Ring-h2 finger protein atl54 from Quercus suber, or a domain of it, was the target. RING-H2 domains are small folds held together by zinc ions. The site combined a greasy patch (V45, L47, W74, P83), two arginines (R77, R86) and a run of loop from N78 to E90 with histidines at H79 and H88. A binder therefore had to cover hydrophobic surface, answer positive charge, and hydrogen-bond to exposed loop backbone, all at once.

The binder was an antibody Fv. Its residues carry the prefix H: (heavy chain) or L: (light chain), and residues without a prefix belong to the target. Numbering is sequential along each chain, not an antibody scheme. Nothing here was measured: the structures came from a prediction model, and each verdict on binding was computed from how that model rated the interface.

Target sequence: MKNQPELEEHNAELPHNHDHQPHAPMPELPQREFHAGEATTDCPVCLEELVEGESLVELPTCLHAFHPACIETWLTRNHASCPVCRLHIELQVDNVV

Starting design: VH: EVQLVQSGAEVKKPGASVKVSCKASGYTFTRYLMYWVRQAPGQGLEWIGEIAPRSGYRNFNEKFKSRATLTVDTSTSTAYLELSSLRSEDTAVYYCARDSPEKYWGQGTLVTVSS VL: DIQMTQSPSSLSASVGDRVTITCKASQNVIAFLAWFQQKPGKAPKGLIYSGTSLSSGVPSRFSGSGSGTDFTLTISSLQPEDFATYYCQQNFDTPWTFGQGTKVEIK

Computed backbone of the complex, before any changes:
């Protein structure tokens, strides 16, 4: 429960027994560096310029890239799709092949 | 070409249910969420909910959650909205849309609820 | 729920005019805002996503600006095919809510 401000619904003492298991903490998404000359020059979420050498998160299927904090905010609000292309994102709990 | 083709208009009495279909073509059906929106006559747009065809993930506007059912049939690339316990204020055009930046919308299905 | 308020509710304009429509969110939606066009009897058509990004195939006379709570759709030189109703929609938090619409009429 710890990172989730869901207990901000003000009084989280009722850990409810859902039919669904609580969503596990968001797995860390792969990051890479931004390099000048890439086609994308701004984060699509915050609209701020991407700076040479800063970290980006690329989503696995569509490869759209975001500042890590921006995509984390998007995904923690239970969004199941890329902010840009809306391709479905299925977050894997275990990365066992 | 992406196309979403919806079932035809329906006339219902209060208390009945309606099931609207949305058949998709021209893309891989399981890659995108499908969402449903309605528009009452002369009114704006209201989001009902969404479904991910591959995983079965669903999310609803709480206003409709007790009365709306979203399903898919992946073998026919068809999404369905069922709305139960209909009231006169449910009279609207119901749209399906592929949840993508350039939305692809069905043509709309008019559902009329009257005595 | 996040409420979206558009201004104006309607306007009259001539071909060639610059048209500006505003949308105000009741909460910070960062950049998660889209604009749609709807003509009578037709389904809505996406114009702008993520506040400022032009949807594929949409003419460059359309542009979006703003972030946070205040957003603007601009049509730089109105064309005959642009007479329609325009909606904003936030997609920051569910339920995804729409503005009440702005009808752009010819005059």
């Amino acid at each position: 429960m710890k990172n989730q401000p869901e207990l901000e619904e003000h009084n989280a003492e009722l850990p409810h027994n859902h039919d669904h298991q609580p969503h596990a903490p968001m797995p860390e998404l792969p990051q890479r560096e931004f390099h000048a000359g890439e086609a994308t020059t701004d984060c699509p979420v915050c609209l701020e310029e991407l700076v040479e050498g800063e970290s980006l998160v690329e989503l696995p299927t569509c490869l759209h890239a975001f500042h890590p904090a921006c995509i984390e905010t998007w995904l923690t609000r239970n969004h199941a799709s890329c902010p840009v292309c809306r391709l479905h994102i299925e977050l894997q709990v275990d990365n066992v092949v | 070409e992406v196309q979403l083709v919806q079932s035809g208009a329906e006339v219902k009495k209060p208390g009945a249910s309606v099931k609207v279909s949305c058949k998709a073509s021209g893309y891989t059906f399981t890659r995108y969420l499908m969402y449903w929106v309605r528009q009452a006559p002369g009114q704006g747009l209201e989001w009902i909910g969404e479904i991910a065809p591959r995983s079965g993930y669903r999310n609803f506007n709480e206003k409709f959650k007790s009365r709306a059912t979203l399903t898919v049939d992946t073998s026919t690339s068809t999404a369905y909205l069922e709305l139960s316990s209909l009231r006169s204020e449910d009279t609207a055009v119901y749209y399906c849309a592929r949840d993508s930046p350039e939305k692809y919308w069905g043509q709309g299905t008019l559902v009329t609820v009257s005595s | 729920d996040i409420q979206m308020t558009q201004s104006p509710s309607s306007l009259s304009a001539s071909v060639g005019d610059r048209v500006t429509i505003t949308c105000k969110a009741s909460q910070n939606v960062i950049a998660f805002l889209a604009w749609f066009q709807q003509k009578p009897g037709k389904a809505p058509k996406g114009l702008i996503y993520s506040g400022t990004s032009l949807s594929s195939g949409v003419p460059s006379r359309f542009s979006g600006s703003g972030s946070g709570t205040d957003f603007t759709l601009t049509i730089s030189s109105l064309q005959p095919e642009d007479f329609a109703t325009y909606y904003c929609q936030q997609n920051f938090d569910t339920p995804w809510t729409f503005g009440q619409g702005t009808k752009v009429e010819i005059k």

In the starting model, H:D99 formed a salt bridge with R86, H:R31 paired backbone to backbone with H88, and L:F32 and L:F92 covered the helix around W74 and R77. This was the first working design.

## Trial 1: H:Y32H, H:R54I, H:D99N, L:F32T

H:Y32 lay on R86 and L87, and H:R54 sat near H88 and E90. H:D99 held its salt bridge with R86. L:F32, in the first light-chain loop, covered V45, W74 and P83.

Our model estimated that the quadruple mutant diminished binding, so the working design stayed. None of the four new side chains was placed reliably. One plausible factor is that H:D99N removed the negative charge facing R86, but the mutations were not separated.

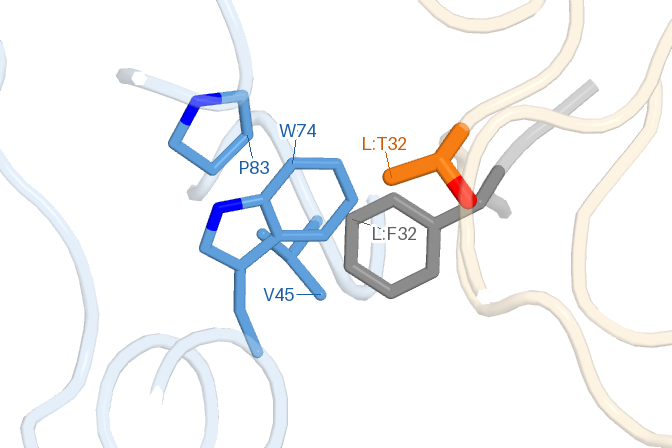
L:F32T near V45, W74 and P83, with the old side chain in gray, the new one in orange and target residues in blue. In every panel, a dashed line is a polar contact in that particular model; a bond that most other predictions lack is treated as absent in the text.

## Trial 2: L:F32L

This mutant changed only L:F32, the phenylalanine against V45, W74 and P83, to a smaller side chain that was still greasy.

Binding by the L:F32L mutant was predicted to resemble that of the working design, which was kept. The binder shifted, and L:L32 rested on W74 alone. Its hydrophobic character was probably enough to make up for the lost ring.

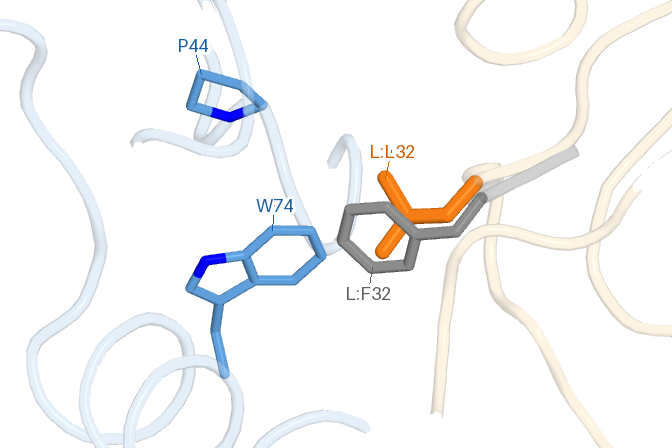
L:F32L beside P44 and W74.

## Trial 3: H:S55A, H:S100D, L:F32Y

H:S55, in the second heavy-chain loop, was close to H88 and E90 without much contact. H:S100, in the third, just reached R86. L:F32 again covered V45, W74 and P83.

In the event of these three mutations, affinity for the target would probably decrease, and the working design stayed. The model gave no dependable position for any of the new residues. An acid near R86 might have been expected to help, so the contacts do not explain the loss.

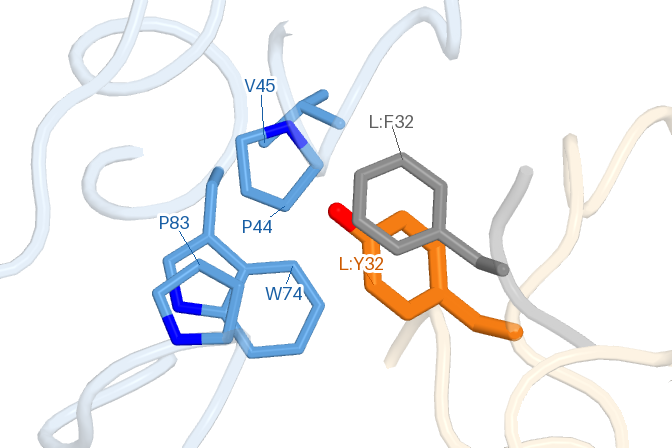
L:F32Y near P44, V45, W74 and P83.

## Trial 4: H:S55N

H:S55 was mutated alone, from a small polar residue to a larger one carrying an amide. The serine had only light contact with H88 and E90.

As far as binding the target goes, H:S55N was predicted to be beneficial, and it became the working design. H:N55 touched the same two residues just as lightly, while a shift in the pose brought H:L33 onto A80. The gain can be assigned to this mutation, though its direct contacts hardly account for it.

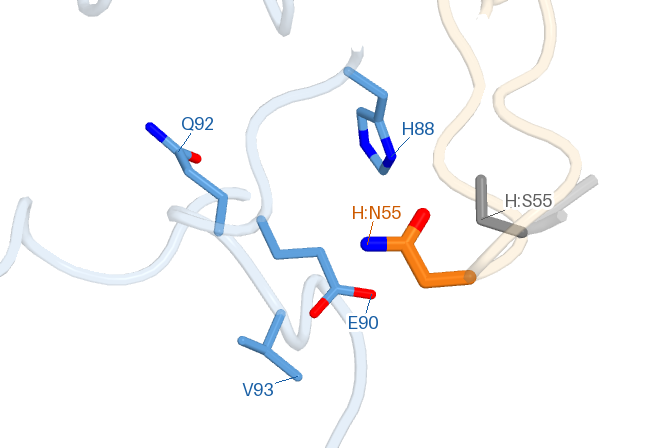
H:S55N near H88, E90, Q92 and V93.

## Trial 5: H:L33M, L:I30D, L:F32M, L:N91D

In the new working design, H:L33 packed against A80 and H88, and L:I30 against V45 and L47. L:F32 lay on W74 and P83. L:N91, in the third light-chain loop, was close to W74, H79 and R86.

Should these four mutations be made, recognition of the target was predicted to deteriorate badly. The working design was kept, and no reliable contacts could be read for the new residues. L:I30D would put a charge against the greasy V45 and L47, a likely contributor.

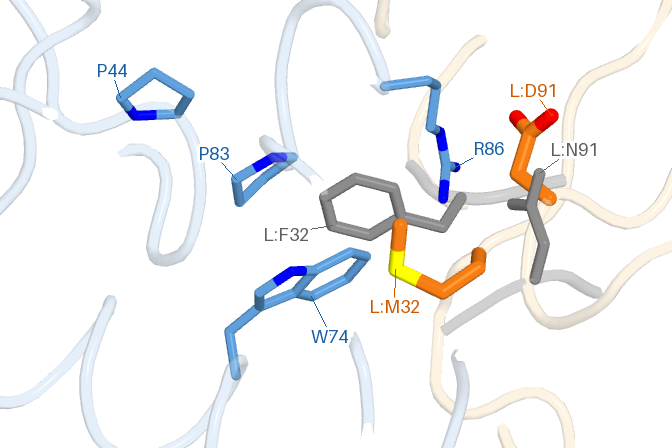
L:F32M and L:N91D near P44, W74, P83 and R86.

## Trial 6: H:E50P, H:Y57F, H:D99L, L:F92A

H:E50 was near N78. H:Y57 packed on A80, and its side chain hydrogen-bonded to the backbone of N78. H:D99 sat by S81 and R86. L:F92 packed on W74 and R77, with a bond from its own backbone to H79.

Our model estimated that this mutant greatly diminished binding, and it was dropped. The new residues could not be placed with any certainty. L:F92A replaced a broad ring with a methyl group, which probably exposed W74 and R77, but the other three mutations may matter as much.

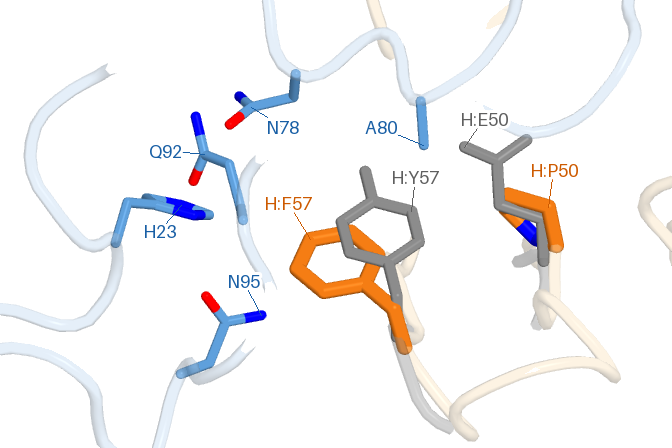
H:Y57F and H:E50P near H23, N78, A80, Q92 and N95.

## Trial 7: L:F92W

Here L:F92, on W74 and R77, was the only residue changed, and one aromatic replaced another.

Binding by the L:F92W mutant was predicted to match that of the working design, which stayed in place. L:W92 kept W74, R77 and the backbone bond to H79, and its larger ring system also reached V45. The extra contact apparently added little by itself.

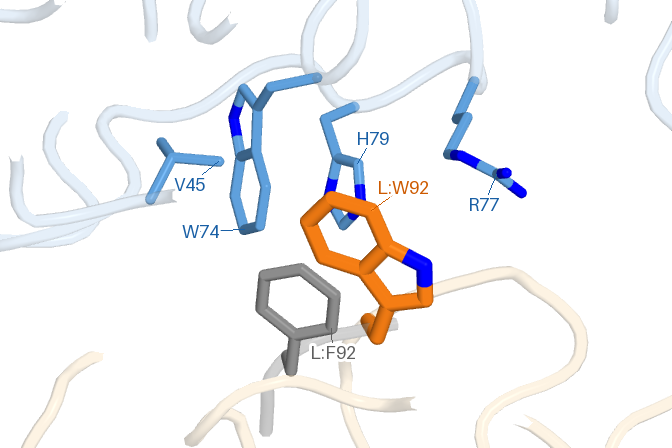
L:F92W near V45, W74, R77 and H79.

## Trial 8: H:N55F, H:P101G, L:F32V

H:N55, the residue brought in by trial 4, was near H88 and E90. H:P101 packed on C85 and R86, and L:F32 on W74 and P83.

In the event of this triple mutation, affinity for the target would probably decrease sharply, so the working design stood. The model was unsure where all three new residues belonged. H:P101G took away the proline ring that had covered C85 and R86, one possible cause among three.

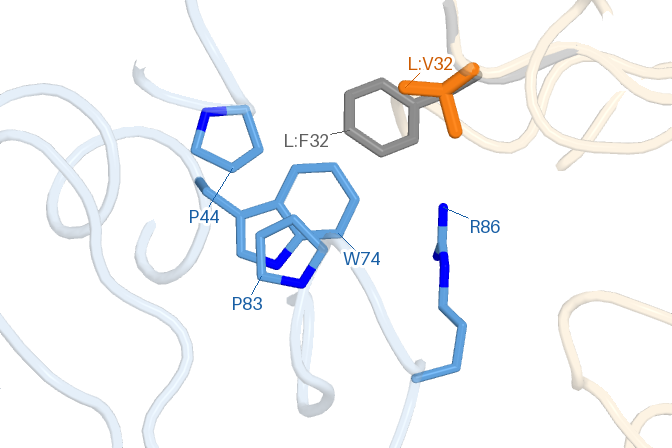
L:F32V near P44, W74, P83 and R86.

## Trial 9: H:L33Y, H:S100G, L:N91D, L:F92W

H:L33 packed on A80 and H88, and H:S100 grazed R86. L:N91 lay close to W74, H79 and R86, and L:F92 covered W74 and R77. Two of these mutations had appeared before, L:N91D in trial 5 and L:F92W in trial 7.

As far as binding the target goes, the combination was predicted to be strongly beneficial, and it became the working design. L:D91 formed a salt bridge with R86, H:Y33 bonded to the backbone of A80, and L:W92 spread over V45, T73, W74 and R77. H:E50 and H:D99 both gained hydrogen bonds to H79, while H:Y57 lost its contacts with N78 and A80. The new charge pair with R86 probably helped, but no single mutation can be credited.

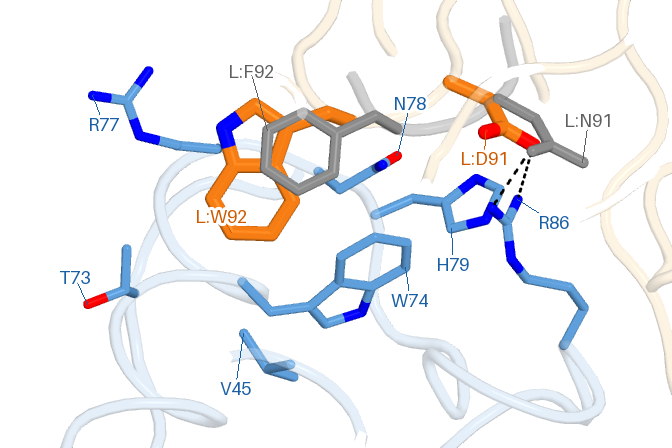
L:F92W and L:N91D near V45, T73, W74, R77, N78, H79 and R86.

## Trial 10: H:N55M, H:Y57L, H:D99E, L:T94S

H:N55 was now near H88, and H:Y57 near Q21. H:D99 bonded to H79 and kept a salt bridge with R86. L:T94 paired backbone to backbone with R77, bonded to R77's backbone through its side chain, and packed on N78.

Should these mutations be made, recognition of the target was predicted to deteriorate severely, and the working design remained. H:E99 kept the salt bridge but lost H79, as did H:E50 and H:Y33, and L:S94 merely brushed R77. The longer acid may have fitted poorly between H79 and R86.

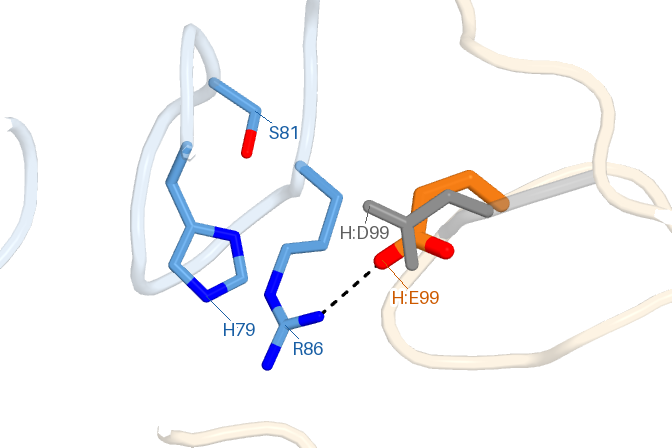
H:D99E near H79, S81 and R86.

## Trial 11: H:T30Q, H:R31I, H:Y57H

H:T30 touched H88 lightly. H:R31 packed on L87 and paired with H88 through its backbone. H:Y57 was near Q21.

Our model estimated that this mutant did not change binding, and the working design was retained. H:I31 kept both the L87 contact and the backbone pairing, while H:H57 had no lasting contact. The pairing with H88 does not use the side chain, which probably explains the tolerance at H:31.

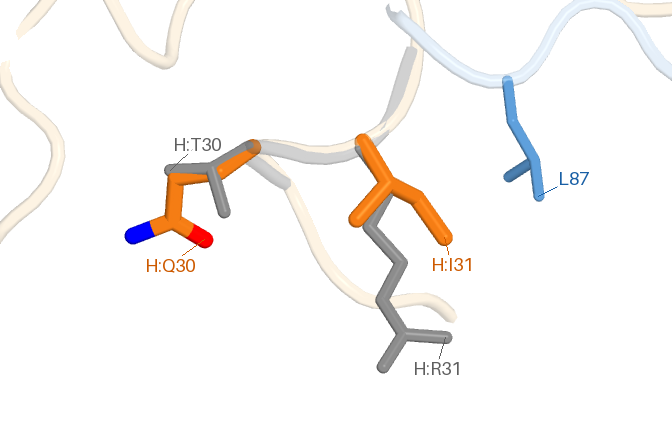
H:R31I and H:T30Q near L87.

## Trial 12: H:Y32N

H:Y32, in the first heavy-chain loop, packed its ring on R86 and L87. The mutant exchanged it for a small polar residue.

Binding by the H:Y32N mutant was predicted to be level with that of the working design, which was kept. H:N32 only skimmed R86 and L87, and H:Y33 moved onto S81. The ring of H:Y32 was apparently not essential, perhaps because other residues also held R86.

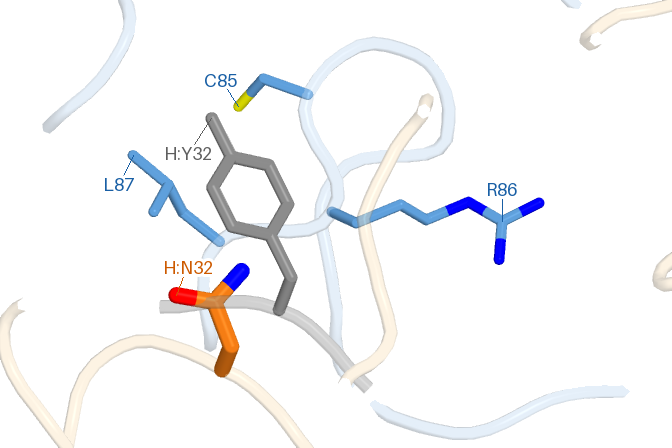
H:Y32N near C85, R86 and L87.

## Trial 13: H:R31G, L:A31H, L:T94L

H:R31 packed on L87 and paired with H88 through its backbone. L:A31 had no steady contact. L:T94 held R77 through its backbone and side chain, and packed on N78.

In the event of these three mutations, affinity for the target would probably increase, and the mutant became the working design. H:G31 kept the backbone pairing. The side chain of L:H31 bonded to the backbone of P44 and V45 and packed on L47, although L:I30 lost its packing there. L:L94 kept its backbone pairing with R77, added a backbone bond to H20, and packed on N78 and H79. The polar reach of L:H31 probably contributed, but the three mutations were not tested apart.

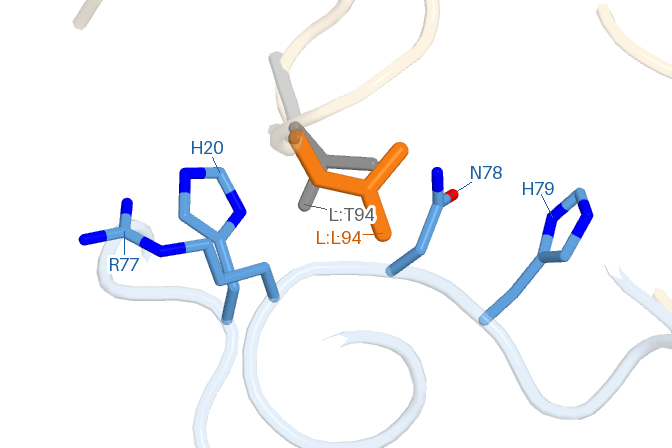
L:T94L near H20, R77, N78 and H79.

## Trial 14: H:N59W, L:F32V, L:L94W

H:N59 was near H16, H23 and H79. L:F32 covered V45, W74 and P83. L:L94 made the backbone bonds to H20 and R77 and packed on N78 and H79.

As far as binding the target goes, this mutant was predicted to be highly detrimental, and the working design stayed. L:W94 packed on P22 and H79 but lost the backbone bonds, and L:V32 kept only W74. L:W96 also let go of N78 and H79. The bulk of tryptophan at L:94 probably forced the loop away, though the other two mutations may share the blame.

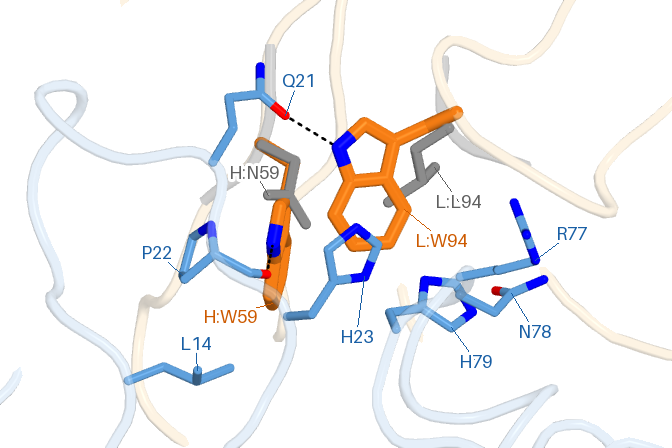
L:L94W and H:N59W near L14, Q21, P22, H23, R77, N78 and H79.

## Trial 15: L:D93S

L:D93 hydrogen-bonded to H20 and formed a salt bridge with R77. Serine removed the charge.

Should L:D93S be made, recognition of the target was predicted to continue unaltered, and the working design was kept. L:S93 still packed on R77 but lost both polar contacts. This salt bridge was probably worth little, perhaps because water competes for the same charges.

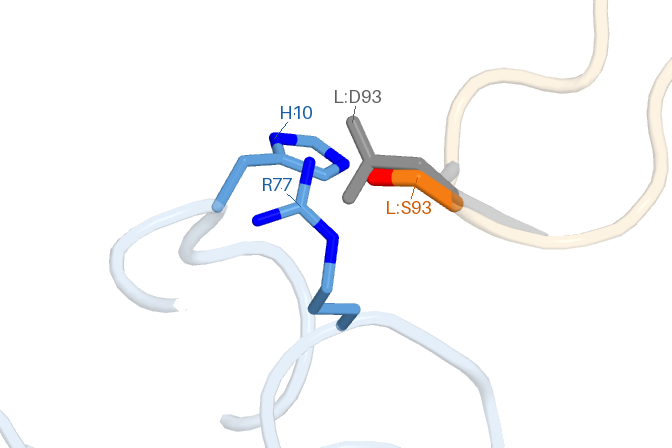
L:D93S near H10 and R77.

## Trial 16: H:R58T, L:I30L, L:D93S

H:R58 had no steady contact with the target. L:I30 was close to V45, and L:D93 held H20 and R77 as before.

Our model estimated that the triple mutant did not change binding, so the working design stood. L:L30 packed on V45, and L:H31 exchanged its bond to V45's backbone for packing. Leucine and isoleucine are similarly greasy, which fits the small effect.

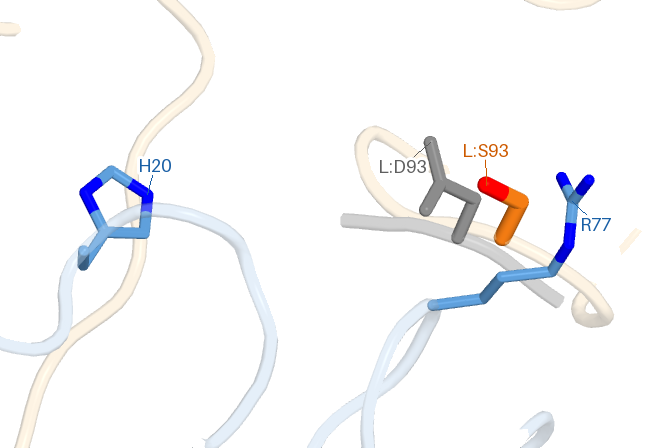
L:D93S near H20 and R77.

## Trial 17: H:R58T

This mutant carried only the change at H:R58, which lay in the second heavy-chain loop and touched nothing on the target steadily.

Binding by the H:R58T mutant was predicted to equal that of the working design, which was retained. H:T58 made no steady contact either, and H:R54 packed on E90 after a small shift. A side chain that is not in contact probably has little to lose.

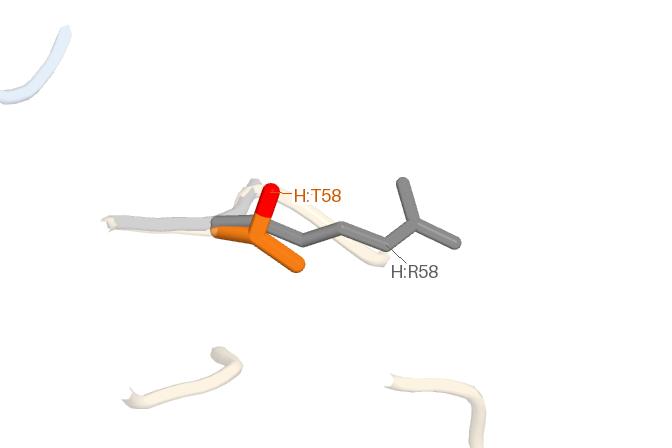
H:R58T, with no target residue close enough to be drawn.

## The final design

The trial 13 mutant was the overall best, and its binding was predicted to be far better than that of the starting design. It carried H:R31G, H:L33Y, H:S55N, H:S100G, L:A31H, L:N91D, L:F92W and L:T94L.

Final design: VH: EVQLVQSGAEVKKPGASVKVSCKASGYTFTGYYMYWVRQAPGQGLEWIGEIAPRNGYRNFNEKFKSRATLTVDTSTSTAYLELSSLRSEDTAVYYCARDGPEKYWGQGTLVTVSS VL: DIQMTQSPSSLSASVGDRVTITCKASQNVIHFLAWFQQKPGKAPKGLIYSGTSLSSGVPSRFSGSGSGTDFTLTISSLQPEDFATYYCQQDWDLPWTFGQGTKVEIK

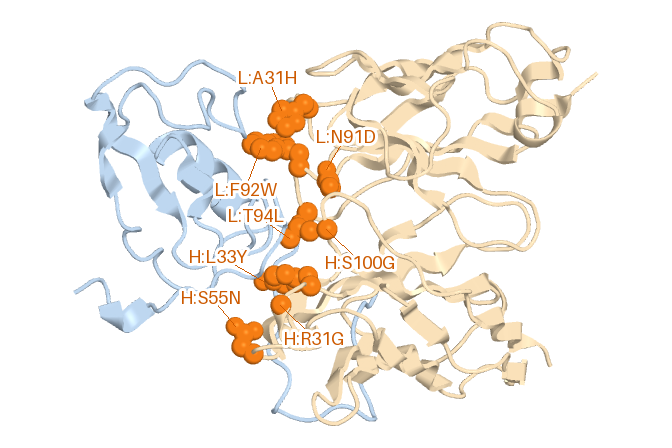
The whole final complex, with the target in pale blue, the binder in pale orange and the side chains that differ from the start as orange spheres.

## What this target wants from a binder

The predictions favor acids facing R86 and H79. H:D99 is best left as aspartate: asparagine, leucine and glutamate all appeared in losing mutants, though never alone. L:D91 adds a second salt bridge to R86, but L:N91D was also part of a heavy loss in trial 5, so it seems to depend on its surroundings. Not every charge pair counts, since L:D93 could become serine at no predicted cost.

Over V45, W74 and P83, the predictions favor greasy side chains. L:F32 tolerated leucine, while threonine, tyrosine, methionine and valine occurred only in losing combinations. L:92 suits a large aromatic: phenylalanine and tryptophan scored alike when swapped alone, and alanine belonged to a mutant that did far worse. A charge at L:30 is best avoided, whereas leucine there looked harmless.

Along the loop, backbone contacts matter. H:31 can be arginine, isoleucine or glycine, as its pairing with H88 survived each time. Leucine at L:94 and tyrosine at H:33 were both in improved mutants, while serine and tryptophan at L:94 were in losing ones. Asparagine at H:55 has the clearest support, having helped alone, and alanine, phenylalanine and methionine there came only with losses. H:32 and H:58 looked permissive, which makes them reasonable places to change for other purposes.